# Designing a nanobody against a 1,4-alpha-glucan branching enzyme

Target, 1,4-alpha-glucan branching enzyme from Bacteroidota (possibly one domain): METSKQTSNHQQIKQWAEERNGVPTRIKGTGNSTSDGVLRIHFPEHSNADDFEEISWDDFFETFDDKNLNFLYQDEKEDGETSTFHKFVNKD

Starting nanobody (numbered sequentially, not by an antibody scheme): QVQLVESGGGLVQAGGSLRLSCAASGFTGEILAMHWYRQAPGKEREWVAAIIVEIDYTHYADSVKGRFTISRDNAKNTVYLQMNSLKPEDTAVYYCNVIELLTPNRIARYWGQGTQVTVSA

Backbone model:
């Protein structure tokens, strides 16, 4: 049973994020425009939200597609609790 | 503890080349991005180049495109900046910057102490 999945499907990524109260962001200071920044899904329970600039899903997916990315994610942790683990990887 | 050590700066004539290195150590989390910044006397610090580590994506400020190349040695956690066709305007202290992912929601930012690059006419 695999614990990690990959997808490039925009609606699947958006649904995964929103089910976890995640918002699309880029890390502040990592690019000159929305297309150059480091993408993250930010989960708002935590104190360092100031490092993350919220962007629209449209801008998020524009960068995601432009850089030819896949989304690596987990639905659950090993103990069965909801996971927020995700990474961005290059498509093969 | 996290350490960033820049090296490779110096004095060079216009048209020359230098290669900067930034050796990074002591990280417990995942490195997301590595950057070069520079600051000339009396000016604000400006971004020069970045590498997004997870996807090996590089991008550059317009003022250095075609002349500078950022690269990384994954085995050594070292980032490089190859600077060719140097101009007096490139004179600055060059800083390495690293972004570490500590948790899904928390990052840390680290700066090196800088290395001086001086380009004479």
């Amino acid at each position: 049973m695999e614990t990690s999945k990959q997808t490039s499907n925009h609606q699947q990524i958006k649904q995964w994020a929103e089910e976890r109260n995640g918002v699309p962001t880029r890390i502040k200071g990592t690019g000159n425009s929305t297309s150059d920044g480091v993408l993250r899904i930010h989960f708002p329970e935590h104190s360092n939200a100031d490092d993350f600039e919220e962007i629209s899903w449209d801008d998020f997916f524009e960068t995601f597609d432009d850089k030819n990315l896949n989304f690596l994610y987990q639905d659950e942790k090993e103990d069965g609790e909801t996971s927020t683990f995700h990474k961005f990887v290059n498509k093969d | 503890q996290v350490q960033l050590v820049e090296s490779g700066g110096g004095l060079v004539q216009a048209g020359g080349s230098l290669r900067l290195s930034c050796a990074a150590s002591g990280f417990t989390g995942e490195i997301l991005a590595m950057h070069w910044y520079r600051q000339a006397p009396g000016k604000e610090r400006e971004w020069v180049a970045a590498i997004i580590v997870e996807i090996d994506y590089t991008h550059y400020a317009d003022s250095v495109k075609g002349r500078f190349t950022i690269s990384r040695d994954n085995a050594k956690n070292t980032v490089y900046l190859q600077m060719n066709s140097l101009k007096p305007e490139d004179t600055a202290v060059y800083y390495c910057n690293v972004i570490e992912l500590l948790t899904p929601n928390r990052i840390a930012r680290y700066w090196g102490q800088g290395t001086q690059v001086t380009v004479s006419a």

Every structure and binding change here is a computer prediction, not an observation.

## 1. A33V and R106E

Are A33V in CDR1 and R106E in CDR3 bad news for binding?

Prediction: No, binding rises, and this becomes the best design so far. Valine packs against the target's V38, which alanine only grazes, plausibly filling a hydrophobic gap. R106 hardly reaches the target, and E106 makes no lasting contact. Neither mutation is tested alone, so the credit cannot be divided.

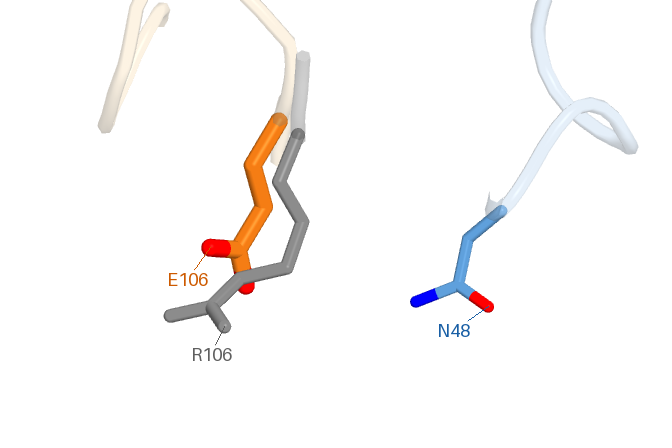
R106E beside the target's N48, with the old side chain gray, the new one orange and target residues blue. Dashes in these pictures mark polar contacts in a single prediction; the description keeps to bonds found in a majority of the models.

## 2. V33I and L101Y

Do V33I and CDR3's L101Y improve or spoil binding?

Prediction: They spoil it badly and are dropped. Isoleucine reaches the target's T30 as well as V38, and tyrosine lies against target R40 as leucine does. The binder's Y57, however, loses its hydrogen bond to target D36. The added bulk may displace neighbors.

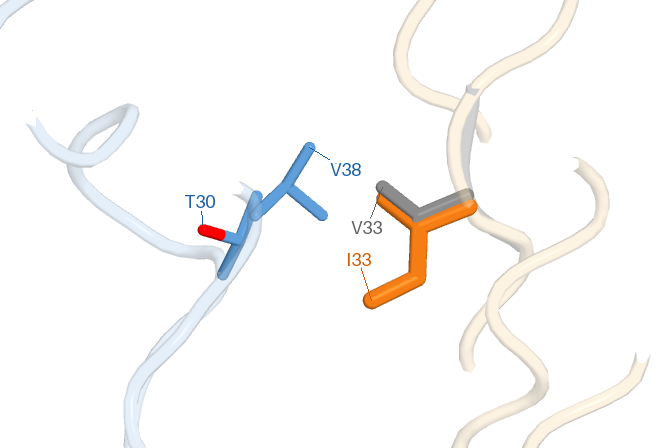
V33I with the target's T30 and V38.

## 3. E30D and L32F

Better, worse or a tie for E30D with L32F, both in CDR1?

Prediction: Much worse, so neither stays. Phenylalanine settles against the target's I27, V38 and R40, whereas leucine only brushes I27. But aspartate, shorter than glutamate, loses the salt bridge to target K87, which may outweigh the new packing.

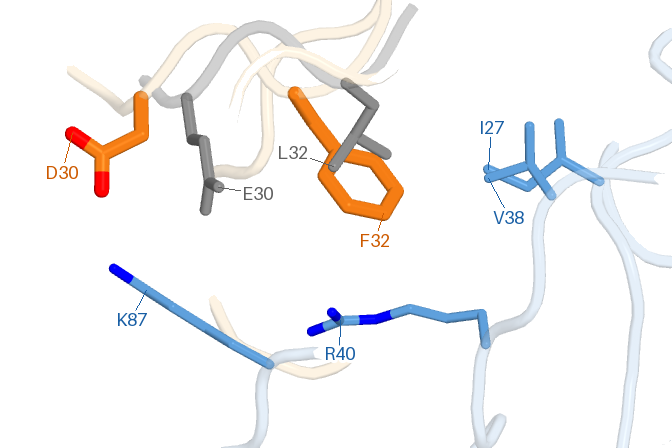
L32F and E30D with the target's I27, V38, R40 and K87.

## 4. N105W and R109K

Are N105W and R109K in CDR3 likely to make the binder stickier?

Prediction: No, far less sticky, and both are discarded. Tryptophan gives up asparagine's hydrogen bonds to the target's H42 and F43 backbone. Lysine keeps arginine's charge but loses its salt bridge to target D51 and its hydrogen bond to the K28 backbone. The whole binder shifts.

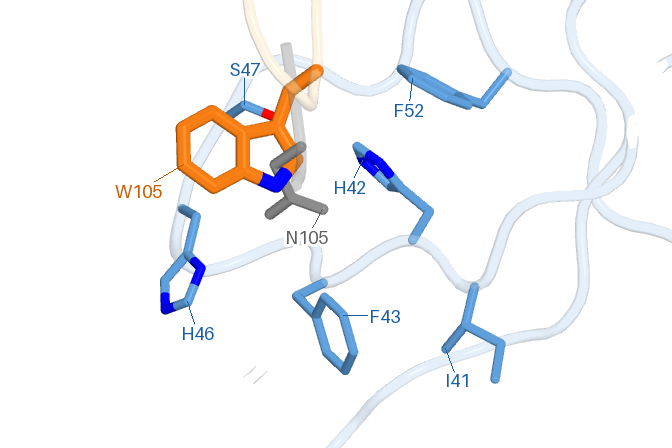
N105W with the target's H42, F43, H46 and S47.

## 5. N105H

Does N105H alone hurt binding?

Prediction: No, binding rises sharply, giving a new best design so far. Histidine still packs against the target's F43 and H46. It trades asparagine's hydrogen bonds for one to target T84 and another, through its own backbone, to S47. A compact polar ring seems to suit these aromatic and hydroxyl-bearing loop residues.

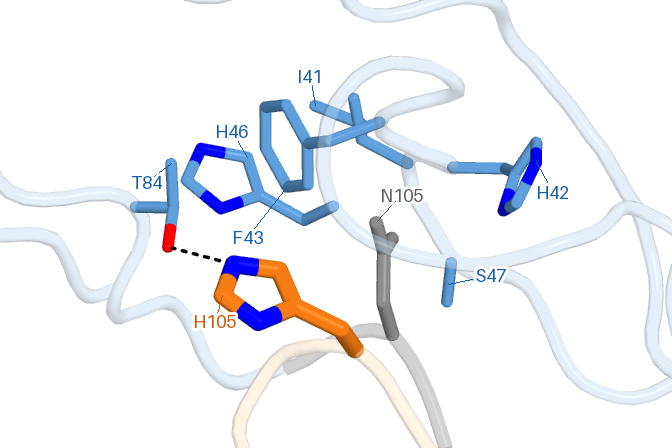
N105H with the target's F43, H46, S47 and T84.

## 6. P104L

Which way does P104L in CDR3 move binding?

Prediction: Down, so proline stays. Leucine preserves the backbone hydrogen bond to the target's R40 and the packing against F85, so these contacts do not explain the decline. Proline's rigidity may help shape the loop.

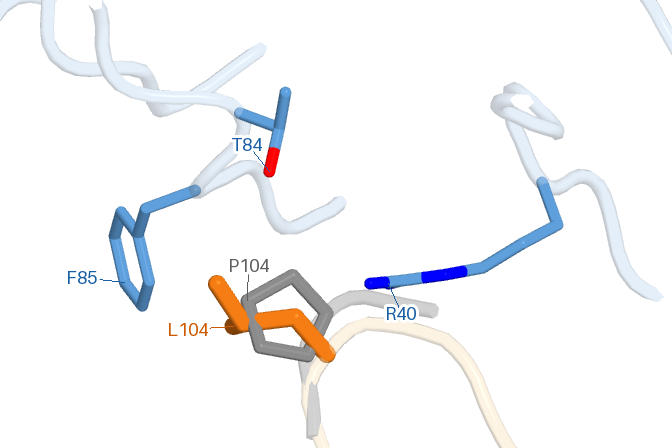
P104L with the target's R40, T84 and F85.

## 7. L32M and H105D

How would you tag L32M with H105D: better, worse or tie?

Prediction: Worse by a wide margin, and the pair is dropped. Methionine improves on leucine's glancing contact with the target's I27. Aspartate hydrogen-bonds to the target's F43 backbone but loses the bond to T84, and a negative charge may sit poorly among these rings.

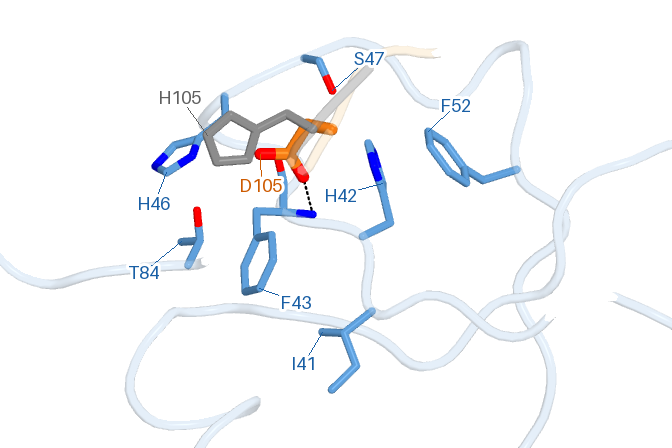
H105D with the target's F43, H46, S47 and T84.

## 8. I55V

Will I55V in CDR2 tighten the grip?

Prediction: No, it loosens greatly, and isoleucine stays. Valine meets the same target strand residues, L69, V89 and N90. Nearby, though, the binder's I52 leaves target K67, and its E54 loses a salt bridge to target K87. Removing one methyl group apparently unsettles the loop.

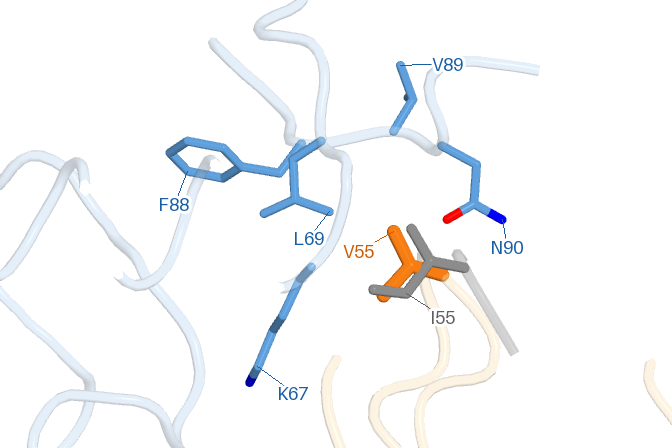
I55V with the target's L69, V89 and N90.

## 9. L32V and P104V

Do L32V and P104V spell trouble?

Prediction: Yes, binding suffers heavily, and neither is kept. V32 loses even leucine's faint touch on the target's I27. V104 still meets target F85 but lacks the backbone hydrogen bond to R40, perhaps because its branched side chain alters the loop.

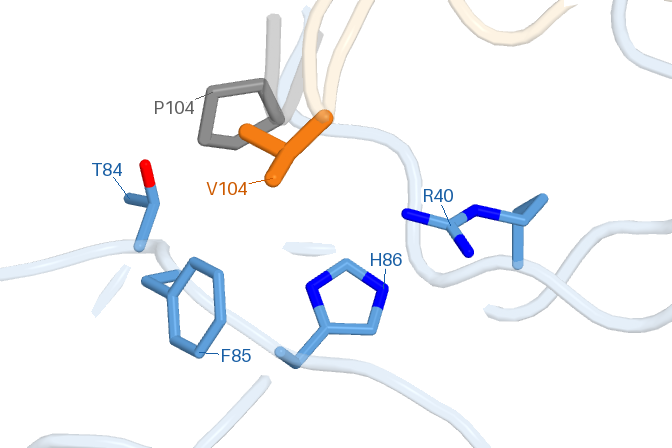
P104V with the target's R40 and F85.

## 10. E54D and Y57F

Do E54D and Y57F in CDR2 help or harm binding?

Prediction: They help, making this the best design so far. Aspartate keeps the salt bridge to the target's K87 while releasing V89. Phenylalanine covers target T34, S35 and K67 as tyrosine does. The binder's H59 gains hydrogen bonds to the target's N32 and S33 backbone, suggesting that the pair seats CDR2 better.

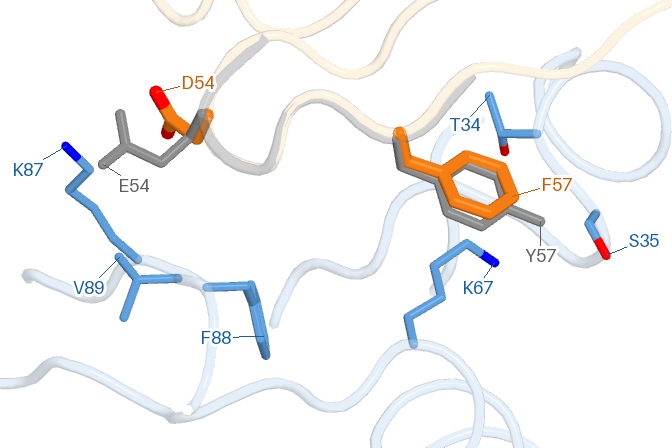
Y57F and E54D with the target's T34, S35, K67, K87 and V89.

## 11. H35Q and P104M

Is H35Q in CDR1 with P104M better, worse or level?

Prediction: Worse, so both are set aside. Methionine retains proline's contacts. Glutamine hydrogen-bonds to the target's G29 backbone instead of S33, and the binder's W47 and A50 also leave target S33. Either that rearrangement or a floppier CDR3 could be responsible.

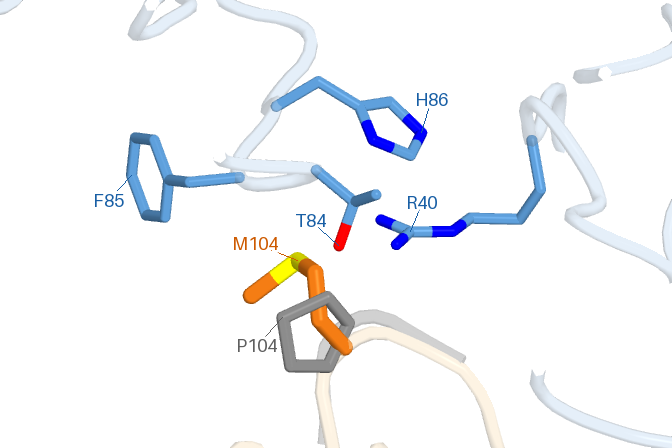
P104M with the target's R40 and F85.

## 12. I52Y and L101F

Should we expect a stickier binder from CDR2's I52Y with L101F?

Prediction: No, a much less sticky one, which is discarded. Phenylalanine rests on the target's R40 like leucine. Tyrosine adds hydrogen bonds to target K67 and the G37 backbone but leaves T34, and the binder's H35, W47 and A50 lose target S33. The rings may be too bulky.

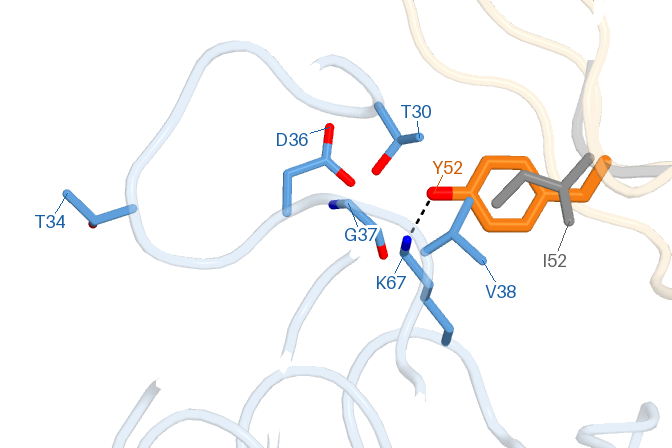
I52Y with the target's T34, G37, V38 and K67.

## 13. I52P and L101N

Are I52P and L101N bad news?

Prediction: Yes, binding falls steeply, and neither survives. Proline loses isoleucine's packing against the target's T34, V38 and K67. Asparagine replaces leucine's packing on target R40 with a hydrogen bond, which probably cannot repay the lost nonpolar contact.

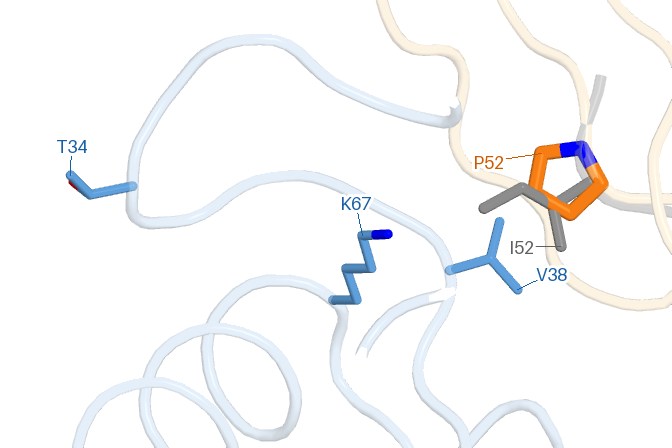
I52P with the target's T34, V38 and K67.

## 14. D54E and H105S

Does binding improve or deteriorate with D54E and H105S?

Prediction: It deteriorates sharply, so both are dropped. Glutamate now only skims the target's K87, although it forms that salt bridge in earlier designs. Serine hydrogen-bonds to the target's F43 backbone but loses the T84 bond and seems too small to pack against F43 and H46.

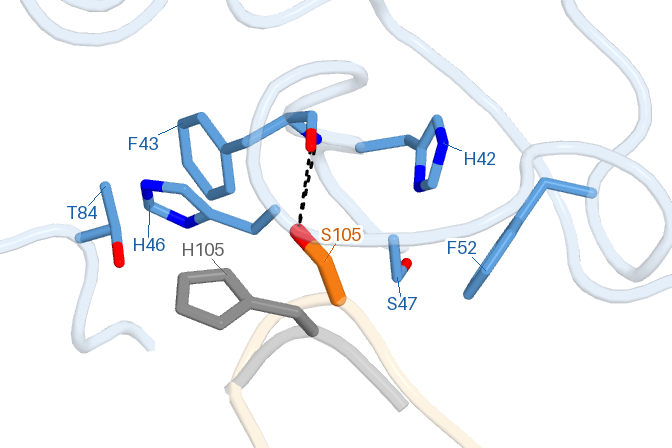
H105S with the target's F43, H46, S47 and T84.

## 15. I55Y and P104L

What is your verdict on I55Y with P104L: better, worse or tie?

Prediction: Worse, and neither is kept. Tyrosine holds the target's L69, gives up packing on V89 and N90, and reaches V38, K67, F88 and the L39 backbone. Leucine again preserves proline's contacts. Since P104L is unfavorable alone, tyrosine may not be to blame.

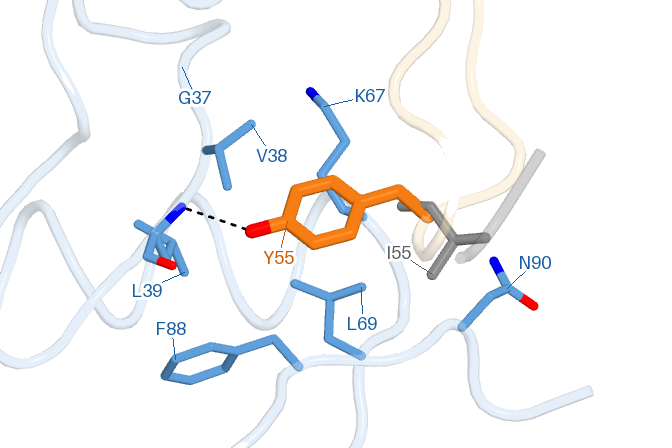
I55Y with the target's V38, L39, K67, L69, F88 and N90.

## 16. D54F and I99V

Are D54F and CDR3's I99V likely to strengthen binding?

Prediction: No, they weaken it greatly and are discarded. Phenylalanine packs against the target's F88 but cannot form the salt bridge to K87. Valine, shorter than isoleucine, scarcely reaches target I27. Either loss could matter.

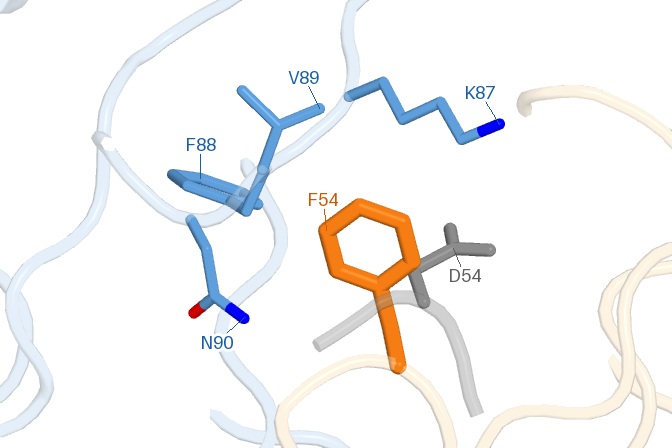
D54F with the target's K87 and F88.

## 17. H35L and H105W

Does binding suffer with H35L and H105W?

Prediction: Yes, severely, so both histidines stay. Leucine packs against the target's T30 but cannot hydrogen-bond to S33. Tryptophan keeps the packing on target F43 and H46 yet loses the T84 bond, suggesting that a ring alone may not suffice.

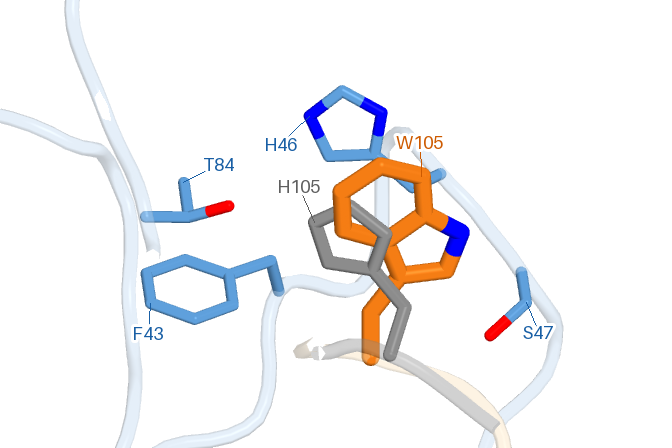
H105W with the target's F43, H46, S47 and T84.

## 18. F57H

Does F57H improve or spoil binding?

Prediction: It spoils it, and phenylalanine stays. Histidine touches the target's K67 but leaves T34 and S35, while the binder's H59 loses its hydrogen bonds to the target's N32 and S33 backbone. The smaller, more polar ring seems to cover this loop less well.

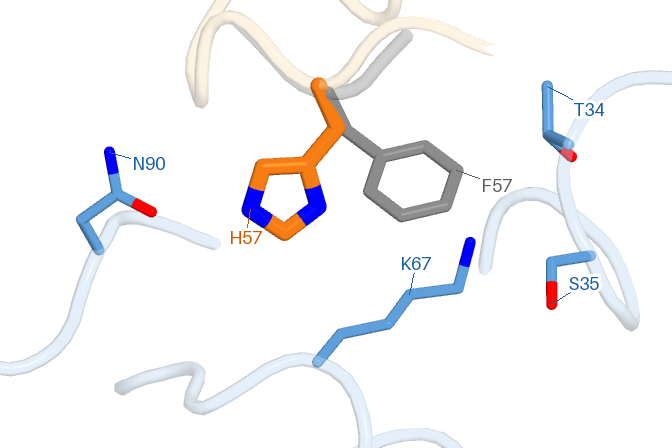
F57H with the target's T34, S35 and K67.

## What does this target want?

The best design overall is design 10, carrying A33V, E54D, Y57F, N105H and R106E. It is predicted to bind far better than the starting nanobody, with a confidently modelled interface.

Final sequence: QVQLVESGGGLVQAGGSLRLSCAASGFTGEILVMHWYRQAPGKEREWVAAIIVDIDFTHYADSVKGRFTISRDNAKNTVYLQMNSLKPEDTAVYYCNVIELLTPHEIARYWGQGTQVTVSA

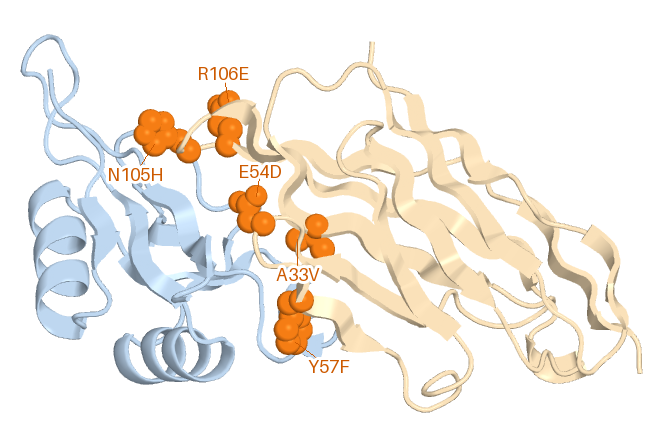
The final complex, with the target pale blue, the binder pale orange and side chains that differ from the start as orange spheres.

In CDR3, the predictions favor histidine at 105, packing against the target's F43 and H46 and hydrogen-bonding to T84. This is the only gain traced to a single mutation. Beside it they favor proline at 104 and leucine at 101, against target R40.

Elsewhere they favor closely fitted nonpolar side chains: the binder's V33 and I52 on target V38, its I55 on target L69 and V89, and its F57 on target T34, S35 and K67. The preferred designs also keep complementary charges, with the binder's E30 and D54 facing target K87 and its R109 facing target D51. In the final model, the binder's H35 and H59 hydrogen-bond around target S33.

The predictions argue against replacing P104 and against shrinking I55 or F57. On the less direct evidence of paired mutations, they also discourage breaking the salt bridges, putting aromatics at 52 or 101, and placing aspartate, serine or tryptophan at 105.